Engineer: The nanobody covers a largely helical surface of a CMP/dCMP-type deaminase domain-containing protein from Streptomyces longispororuber, where small nonpolar side chains lie among arginines.

The target is: MTPVFCTRRRFLSVASSVASSAVAVPSATGSAPSDERPDGQWWTGPWPTGLRAAAVRAMPAAVAYARSGRWPFGAVLVAADSGEVVAGAANTVQDEDPTAHAEMNVLRSATARGLSMARHVVVSTAEPCPMCAGALLWAGVRAVVFGTSSARIAALGVPQIALPFETVARHSTLGPHPAVGGGVRTDLTDPLYRAMARRRRRGRAG

The starting binder is: QVQLQESGGGLVQAGGSLRLSCAASGSNHINYNIGWYRQAPGKQREFVAISEVEFHYAAGSVKGRFTISRDNAKNTVYLQMNSLEPEDTAVYYCNVLNTVPGYWGQGTQVTVSA

Predicted complex (target, then binder):
Amino acid sequence: MTPVFCTRRRFLSVASSVASSAVAVPSATGSAPSDERPDGQWWTGPWPTGLRAAAVRAMPAAVAYARSGRWPFGAVLVAADSGEVVAGAANTVQDEDPTAHAEMNVLRSATARGLSMARHVVVSTAEPCPMCAGALLWAGVRAVVFGTSSARIAALGVPQIALPFETVARHSTLGPHPAVGGGVRTDLTDPLYRAMARRRRRGRAG
Amino acid sequence: QVQLQESGGGLVQAGGSLRLSCAASGSNHINYNIGWYRQAPGKQREFVAISEVEFHYAAGSVKGRFTISRDNAKNTVYLQMNSLEPEDTAVYYCNVLNTVPGYWGQGTQVTVSA
């Protein structure tokens, strides 16, 4: 079922559903402040034993995909049951399709193979943009793990729709909220976006 | 500062095998995440395989025909390519994942004849 809930309204329109809230402030993570200051990786939701480590271990493969294209965005799919990487893709927007982000390519490949997204983790070099976030939520992925945040990429001067994944997910009334990990292996992912920012600056100057 | 050198390319008949080498030099006390890539004329560069210290992964496009391994004592990563087909013809590159993207060496040519 695709609930069509789209109402632009001040918080007043939404306040009617706050009744009997024992916790006034929702928490996407135990303490997930802005990525500009945070040091390390952070996680929300419950994770099966070993699956976080498998997602961390898979980030180098996502980075490898990211390096194959003009735009350094890559993603891989990790099977929740085995912890193994079973699919991956790079961003291919330069080819024809402006929506061919790495996450979109992984989802399309996975669904073409009949894989159940509810049993898979998407590991991306960058925080999914709002388009990819919506797609991941519609696909019902078990979890989303990412390296460099949209906010950090934007701060480097690379254009982004810098709405956080958790913000998109929080507005969803679809099935179970995916578990999330962020800031994973930024030692490998941040250099991708620093290099992209340098290329864009040189291109504008020249 | 790591410098990489690809070798082992050449001409081989379909169904044959080759082993490519990626030898690292320079900063010898750092084990790097080494990826193999290939690019055929007129096509986009394609990811082939990656080796990290305890993790190896080959892209689905090579369907277990290619196996990546490493010899840390020699700072060398190998790409074993079996059951080669003409569509595997390309220049093969190795690259360090945690360096600046876009710096590619000369690579090693692999040509698979029918």

With each chain numbered sequentially, how do they meet?

Analyst: Every structure and outcome here is a computed prediction, not a laboratory measurement. Binder framework residues Y37 and F47 sit around target A64. In CDR2, I50, F55 and Y57 surround target A61, while E52 forms a salt bridge with target R185. CDR3 gathers around target R67.

Engineer: Binder V100, in CDR3, grazes target R67 and R198. If I introduce V100D, does predicted binding go down?

Analyst: No, it goes up. D100 forms a salt bridge with target R198, so the gain plausibly comes from matching a positive edge of the site. This becomes the reference, the design that changes build on and are judged against.

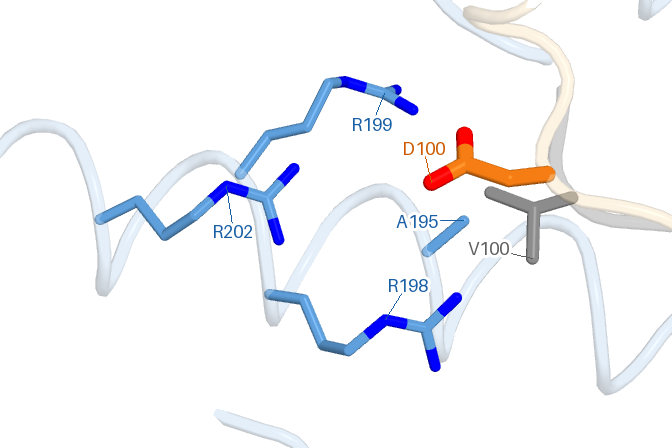
V100D near target R198, with the old side chain gray, the new one orange and target residues blue. Only one of the repeated predictions is pictured each time, with dashes for its possible hydrogen bonds; the discussion ignores those that don't recur across predictions.

Engineer: Binder L97, in CDR3, rests against target V63, A64 and R67, and its backbone hydrogen-bonds to R67. Is L97I an upgrade?

Analyst: No, it's a predicted downgrade, so leucine stays. Isoleucine keeps those neighbors but loses the hydrogen bond. Branching closer to the backbone may shift the loop.

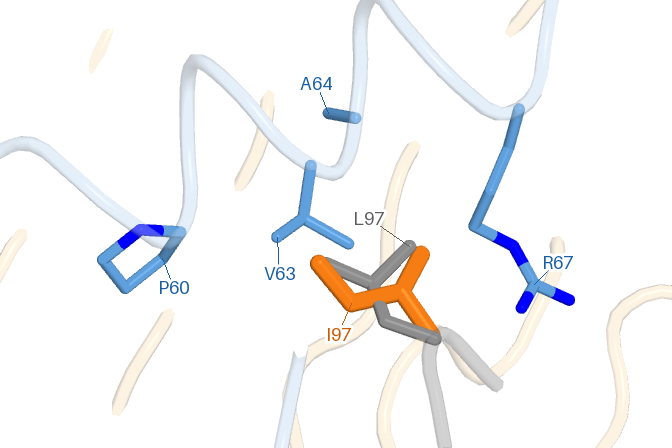
L97I beside target V63, A64 and R67.

Engineer: Is it correct to say that L97D, replacing that same leucine, outperforms the reference?

Analyst: Incorrect; it is predicted to underperform badly. No reliable binding arrangement emerges, so its contacts are unknown. Burying a charge against target V63 and A64 probably costs more than nearby R67 can repay.

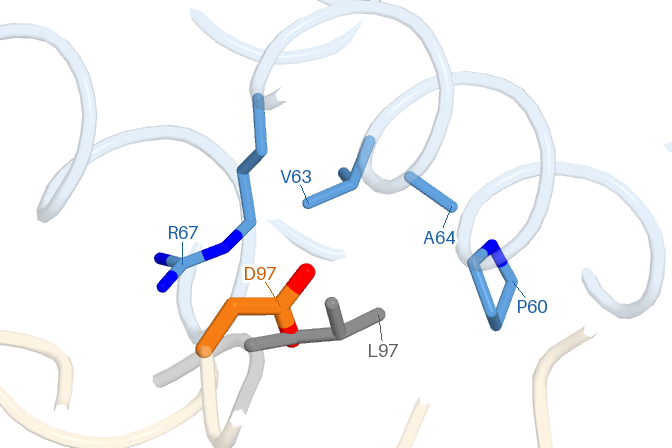
L97D overlaid on the earlier pose, near target V63, A64 and R67.

Engineer: Binder N33, in CDR1, only brushes target P60, R185 and L188. With N33L, does predicted binding go down?

Analyst: No, it rises, and L33 is kept. Leucine settles against target P60 and L188, although binder Q44 loses a hydrogen bond to target Q94. A nonpolar side chain seems to suit that patch.

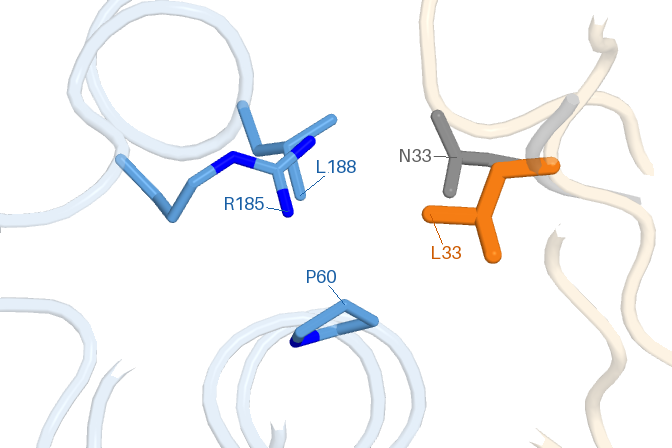
N33L beside target P60, R185 and L188.

Engineer: Binder F55, in CDR2, lies against target P60 and A61. Is F55N an upgrade?

Analyst: No, it's a modelled downgrade, and the reference stands. Asparagine hydrogen-bonds to the backbone of target R57, which apparently doesn't make up for the ring's packing in this design.

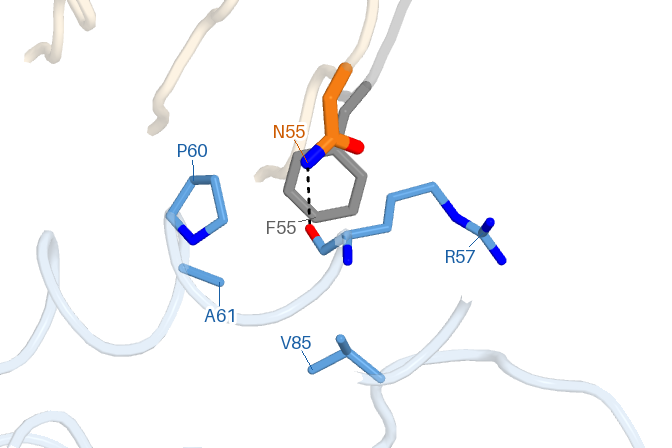
F55N near target R57, P60 and A61.

Engineer: Alongside F55, binder E52 pairs with target R185, and binder Y57 covers target A61, Y65 and V85, hydrogen-bonding to Y65. Does combining E52K, F55D and Y57G outperform the reference?

Analyst: No, it is predicted to do far worse, with no dependable placement. Lysine may repel target R185, and removing both rings probably strips away packing, but the trial can't separate these effects.

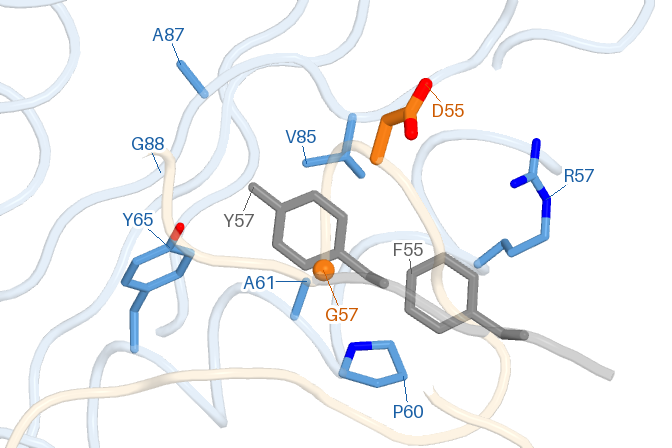
Y57G and F55D overlaid on the earlier pose, near target P60, A61, Y65 and V85.

Engineer: Binder L33 contacts target P60 and L188, while CDR3 residues N98 and G102 skim target L188 and R67, respectively. If I introduce L33E, N98Y and G102N, does predicted binding go down?

Analyst: Yes, it drops sharply, and the pose is uncertain. A charge on the nonpolar patch is a plausible cause, though either CDR3 change could contribute.

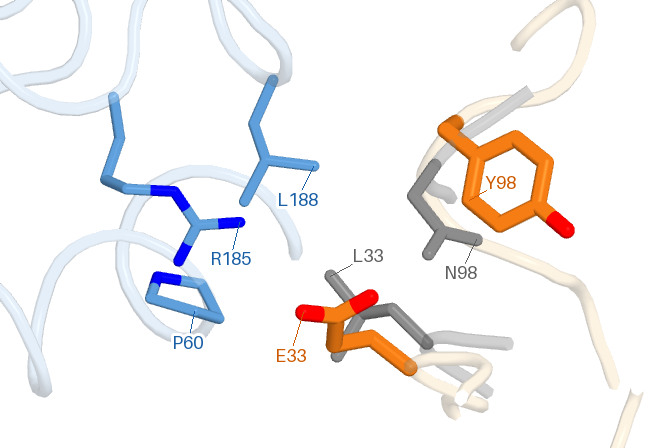
L33E and N98Y near target P60, R185 and L188.

Engineer: Binder Y57 still meets target A61, Y65 and V85, and binder L97 meets target V63, A64 and R67. Is Y57F with L97E an upgrade?

Analyst: No, it's a large predicted downgrade, without a trustworthy pose. The resemblance to L97D casts suspicion on the glutamate, but neither change is isolated.

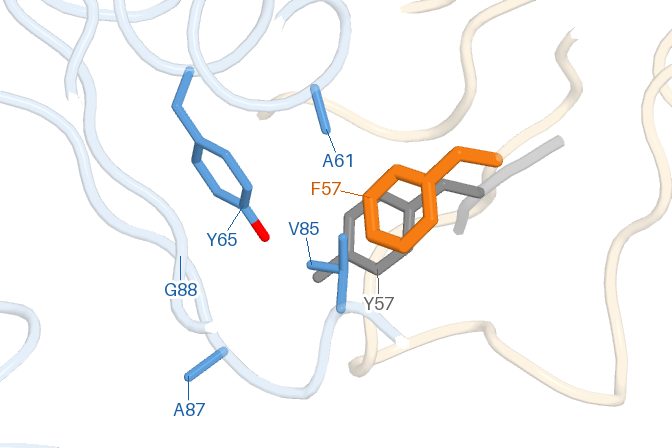
Y57F near target A61, Y65 and V85.

Engineer: L97R puts a positive charge at that same contact. Is it correct that it outperforms the reference?

Analyst: Incorrect; it falls far behind in the prediction, again with no settled arrangement. Arginine may repel target R67, but poor results with both charges suggest this spot needs a nonpolar side chain.

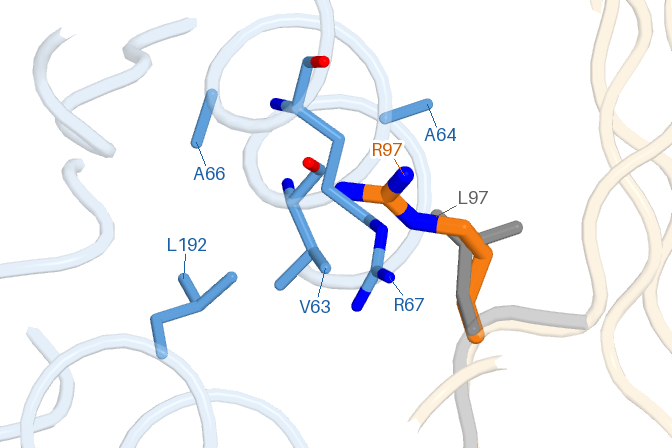
L97R overlaid on the earlier pose, near target V63, A64 and R67.

Engineer: Binder Y32 in CDR1 and T99 in CDR3 have no lasting target contact in the reference. With Y32K and T99G, does predicted binding go down?

Analyst: No, it goes up, and both carry forward. K32 makes no consistent contact, while the G99 backbone hydrogen-bonds to target R67. Binder P101 gains packing against target R67 and A195, and binder L97 loses target V63. Glycine may let the loop reseat, though K32 could also matter.

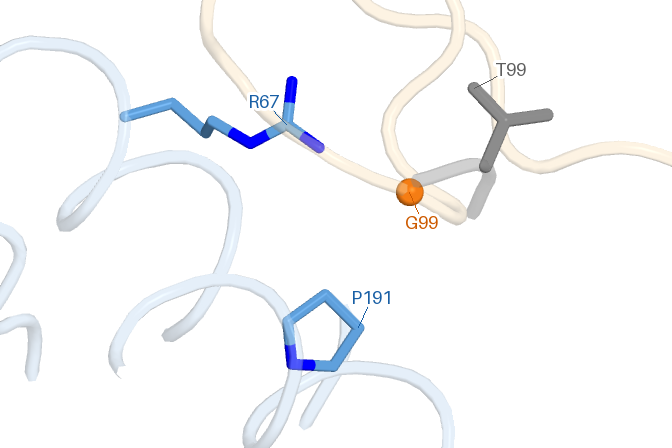
T99G near target R67 and P191.

Engineer: Binder F55 now only grazes target R57 and P60. In CDR3, P101 leans on target R67 and A195, and G102 has no stable contact. Are F55N, P101D and G102S together an upgrade?

Analyst: Yes, a predicted upgrade, and all three join the reference. S102 hydrogen-bonds to target R67, N55 brushes target R57, and D101 has no steady partner. Binder R45 and G60 gain hydrogen bonds to target R67 and Y65, respectively. Meanwhile binder L33 and L97 lose some packing, binder V96 loses its bond to R67, and binder E52 nears the like-charged target D187.

The new hydrogen bonds may outweigh those costs. F55N hurt on its own earlier, but here the ring had little packing left to lose.

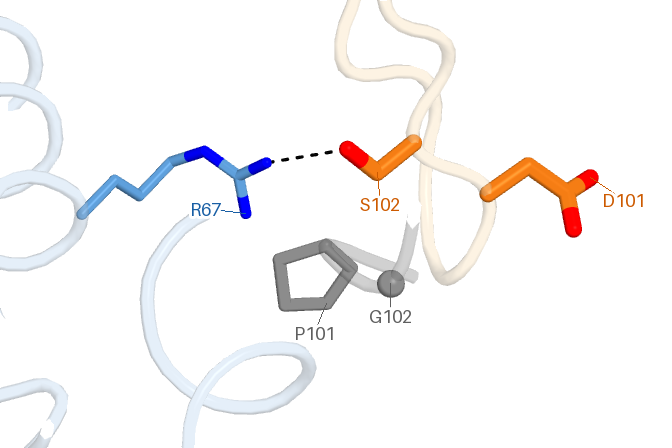
P101D and G102S near target R67, with the old binder overlaid on the new pose.

Engineer: Binder L33 is now in only light contact with target P60, V63 and L188. Does L33D outperform the reference?

Analyst: No, it is predicted to underperform by a wide margin. D33 finds no lasting contact. Binder E52 loses its salt bridge to target R185 and binder R45 its bond to target R67, despite gains such as binder D100 pairing with target R198. A charge beside the nonpolar patch may displace the wider interface.

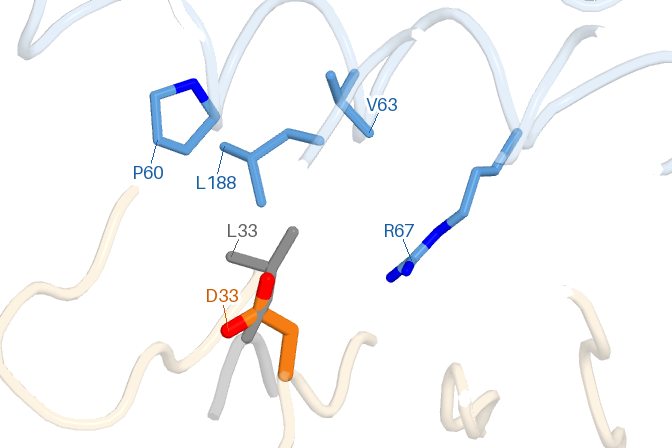
L33D near target P60, V63 and L188.

Engineer: Binder I50 sits on target P60 and A64, binder E52 pairs with target R185 near D187, and binder S102 bonds to target R67. If I introduce I50L, E52S and S102R, does predicted binding go down?

Analyst: Yes, steeply, leaving no reliable pose. Removing the salt bridge and placing arginine beside target R67 are both plausible causes.

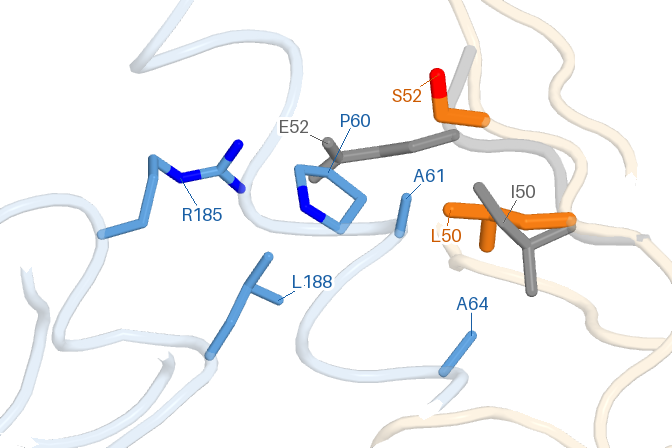
I50L and E52S overlaid on the earlier pose, near target P60, A64 and R185.

Engineer: In CDR3, N95 hydrogen-bonds to target R67 and L97 rests against it. Is I50L, on that same P60 and A64 patch, an upgrade when combined with N95G and L97F?

Analyst: No, it's a predicted downgrade, and none is kept. L50 and F97 retain their predecessors' partners, but G95 loses the hydrogen bond. That loss may explain the result, although the other side chains could also fit less well.

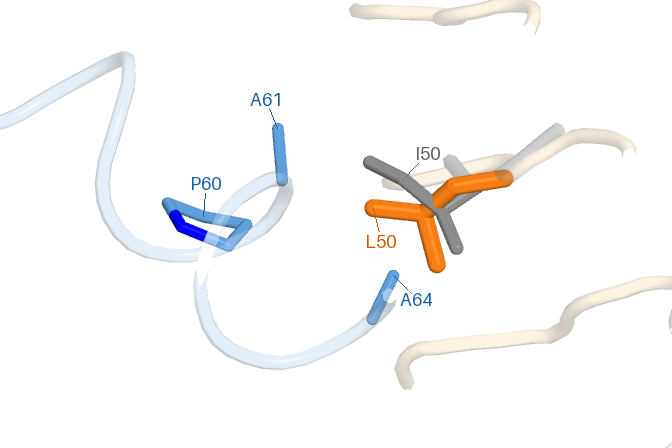
I50L beside target P60, A61 and A64.

Engineer: Binder I30 in CDR1 and V53 in CDR2 lack steady contacts. Binder Y57 lies against target R57, A61 and V85, hydrogen-bonding to the R57 backbone. Is it correct that I30G, V53G and Y57F together outperform the reference?

Analyst: Correct; they are predicted to outperform it and are kept. F57 gives up the hydrogen bond, retains the packing and adds target A58. A nonpolar ring may suit this patch. Neither glycine makes steady contact, so contacts can't explain any part they play.

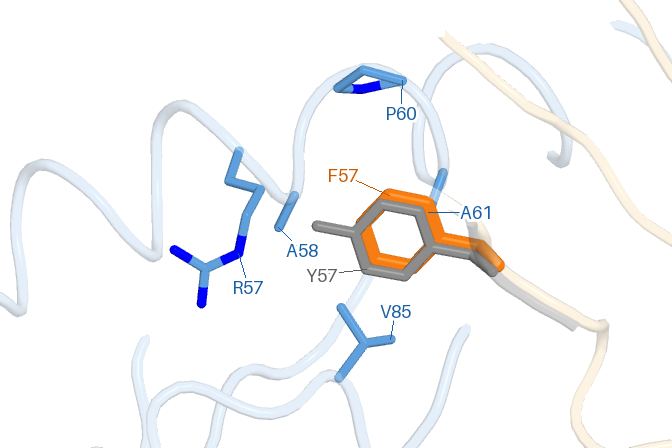
Y57F among target R57, A58, A61 and V85.

Engineer: Which design is best overall?

Analyst: That one, predicted to bind far better than the start. It carries I30G, Y32K, N33L, V53G, F55N, Y57F, T99G, V100D, P101D and G102S.

Its sequence is: QVQLQESGGGLVQAGGSLRLSCAASGSNHGNKLIGWYRQAPGKQREFVAISEGENHFAAGSVKGRFTISRDNAKNTVYLQMNSLEPEDTAVYYCNVLNGDDSYWGQGTQVTVSA

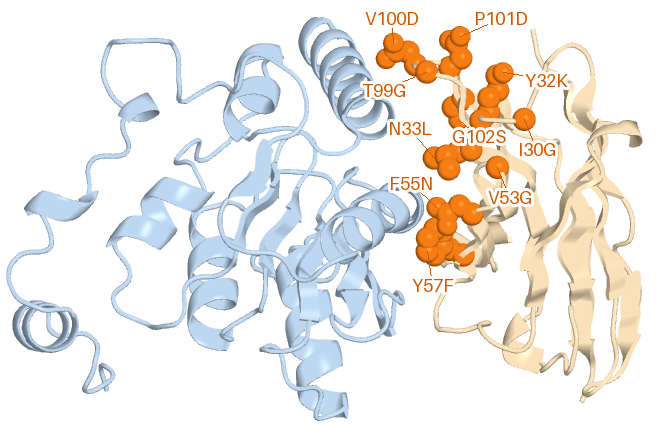
The final complex, with the target pale blue, the binder pale orange and changed side chains as orange spheres.

Engineer: What does this target want from a binder?

Analyst: The predictions favor a nonpolar center: binder Y37, F47 and I50 around target A64, leucine at binder 33 against target P60 and L188, and an aromatic ring at binder 57 over target A61 and V85. Target R67 is the hub, suited by binder L97 for packing and N95 and S102 for hydrogen bonds. At the rim, they favor acids facing arginines: binder E52 with target R185, and binder D100 with target R198 or, in the final design, R194.

They disfavor either charge at binder 97 and acids at 33. Less certainly, since those changes came in groups, they also disfavor giving up binder E52 or N95.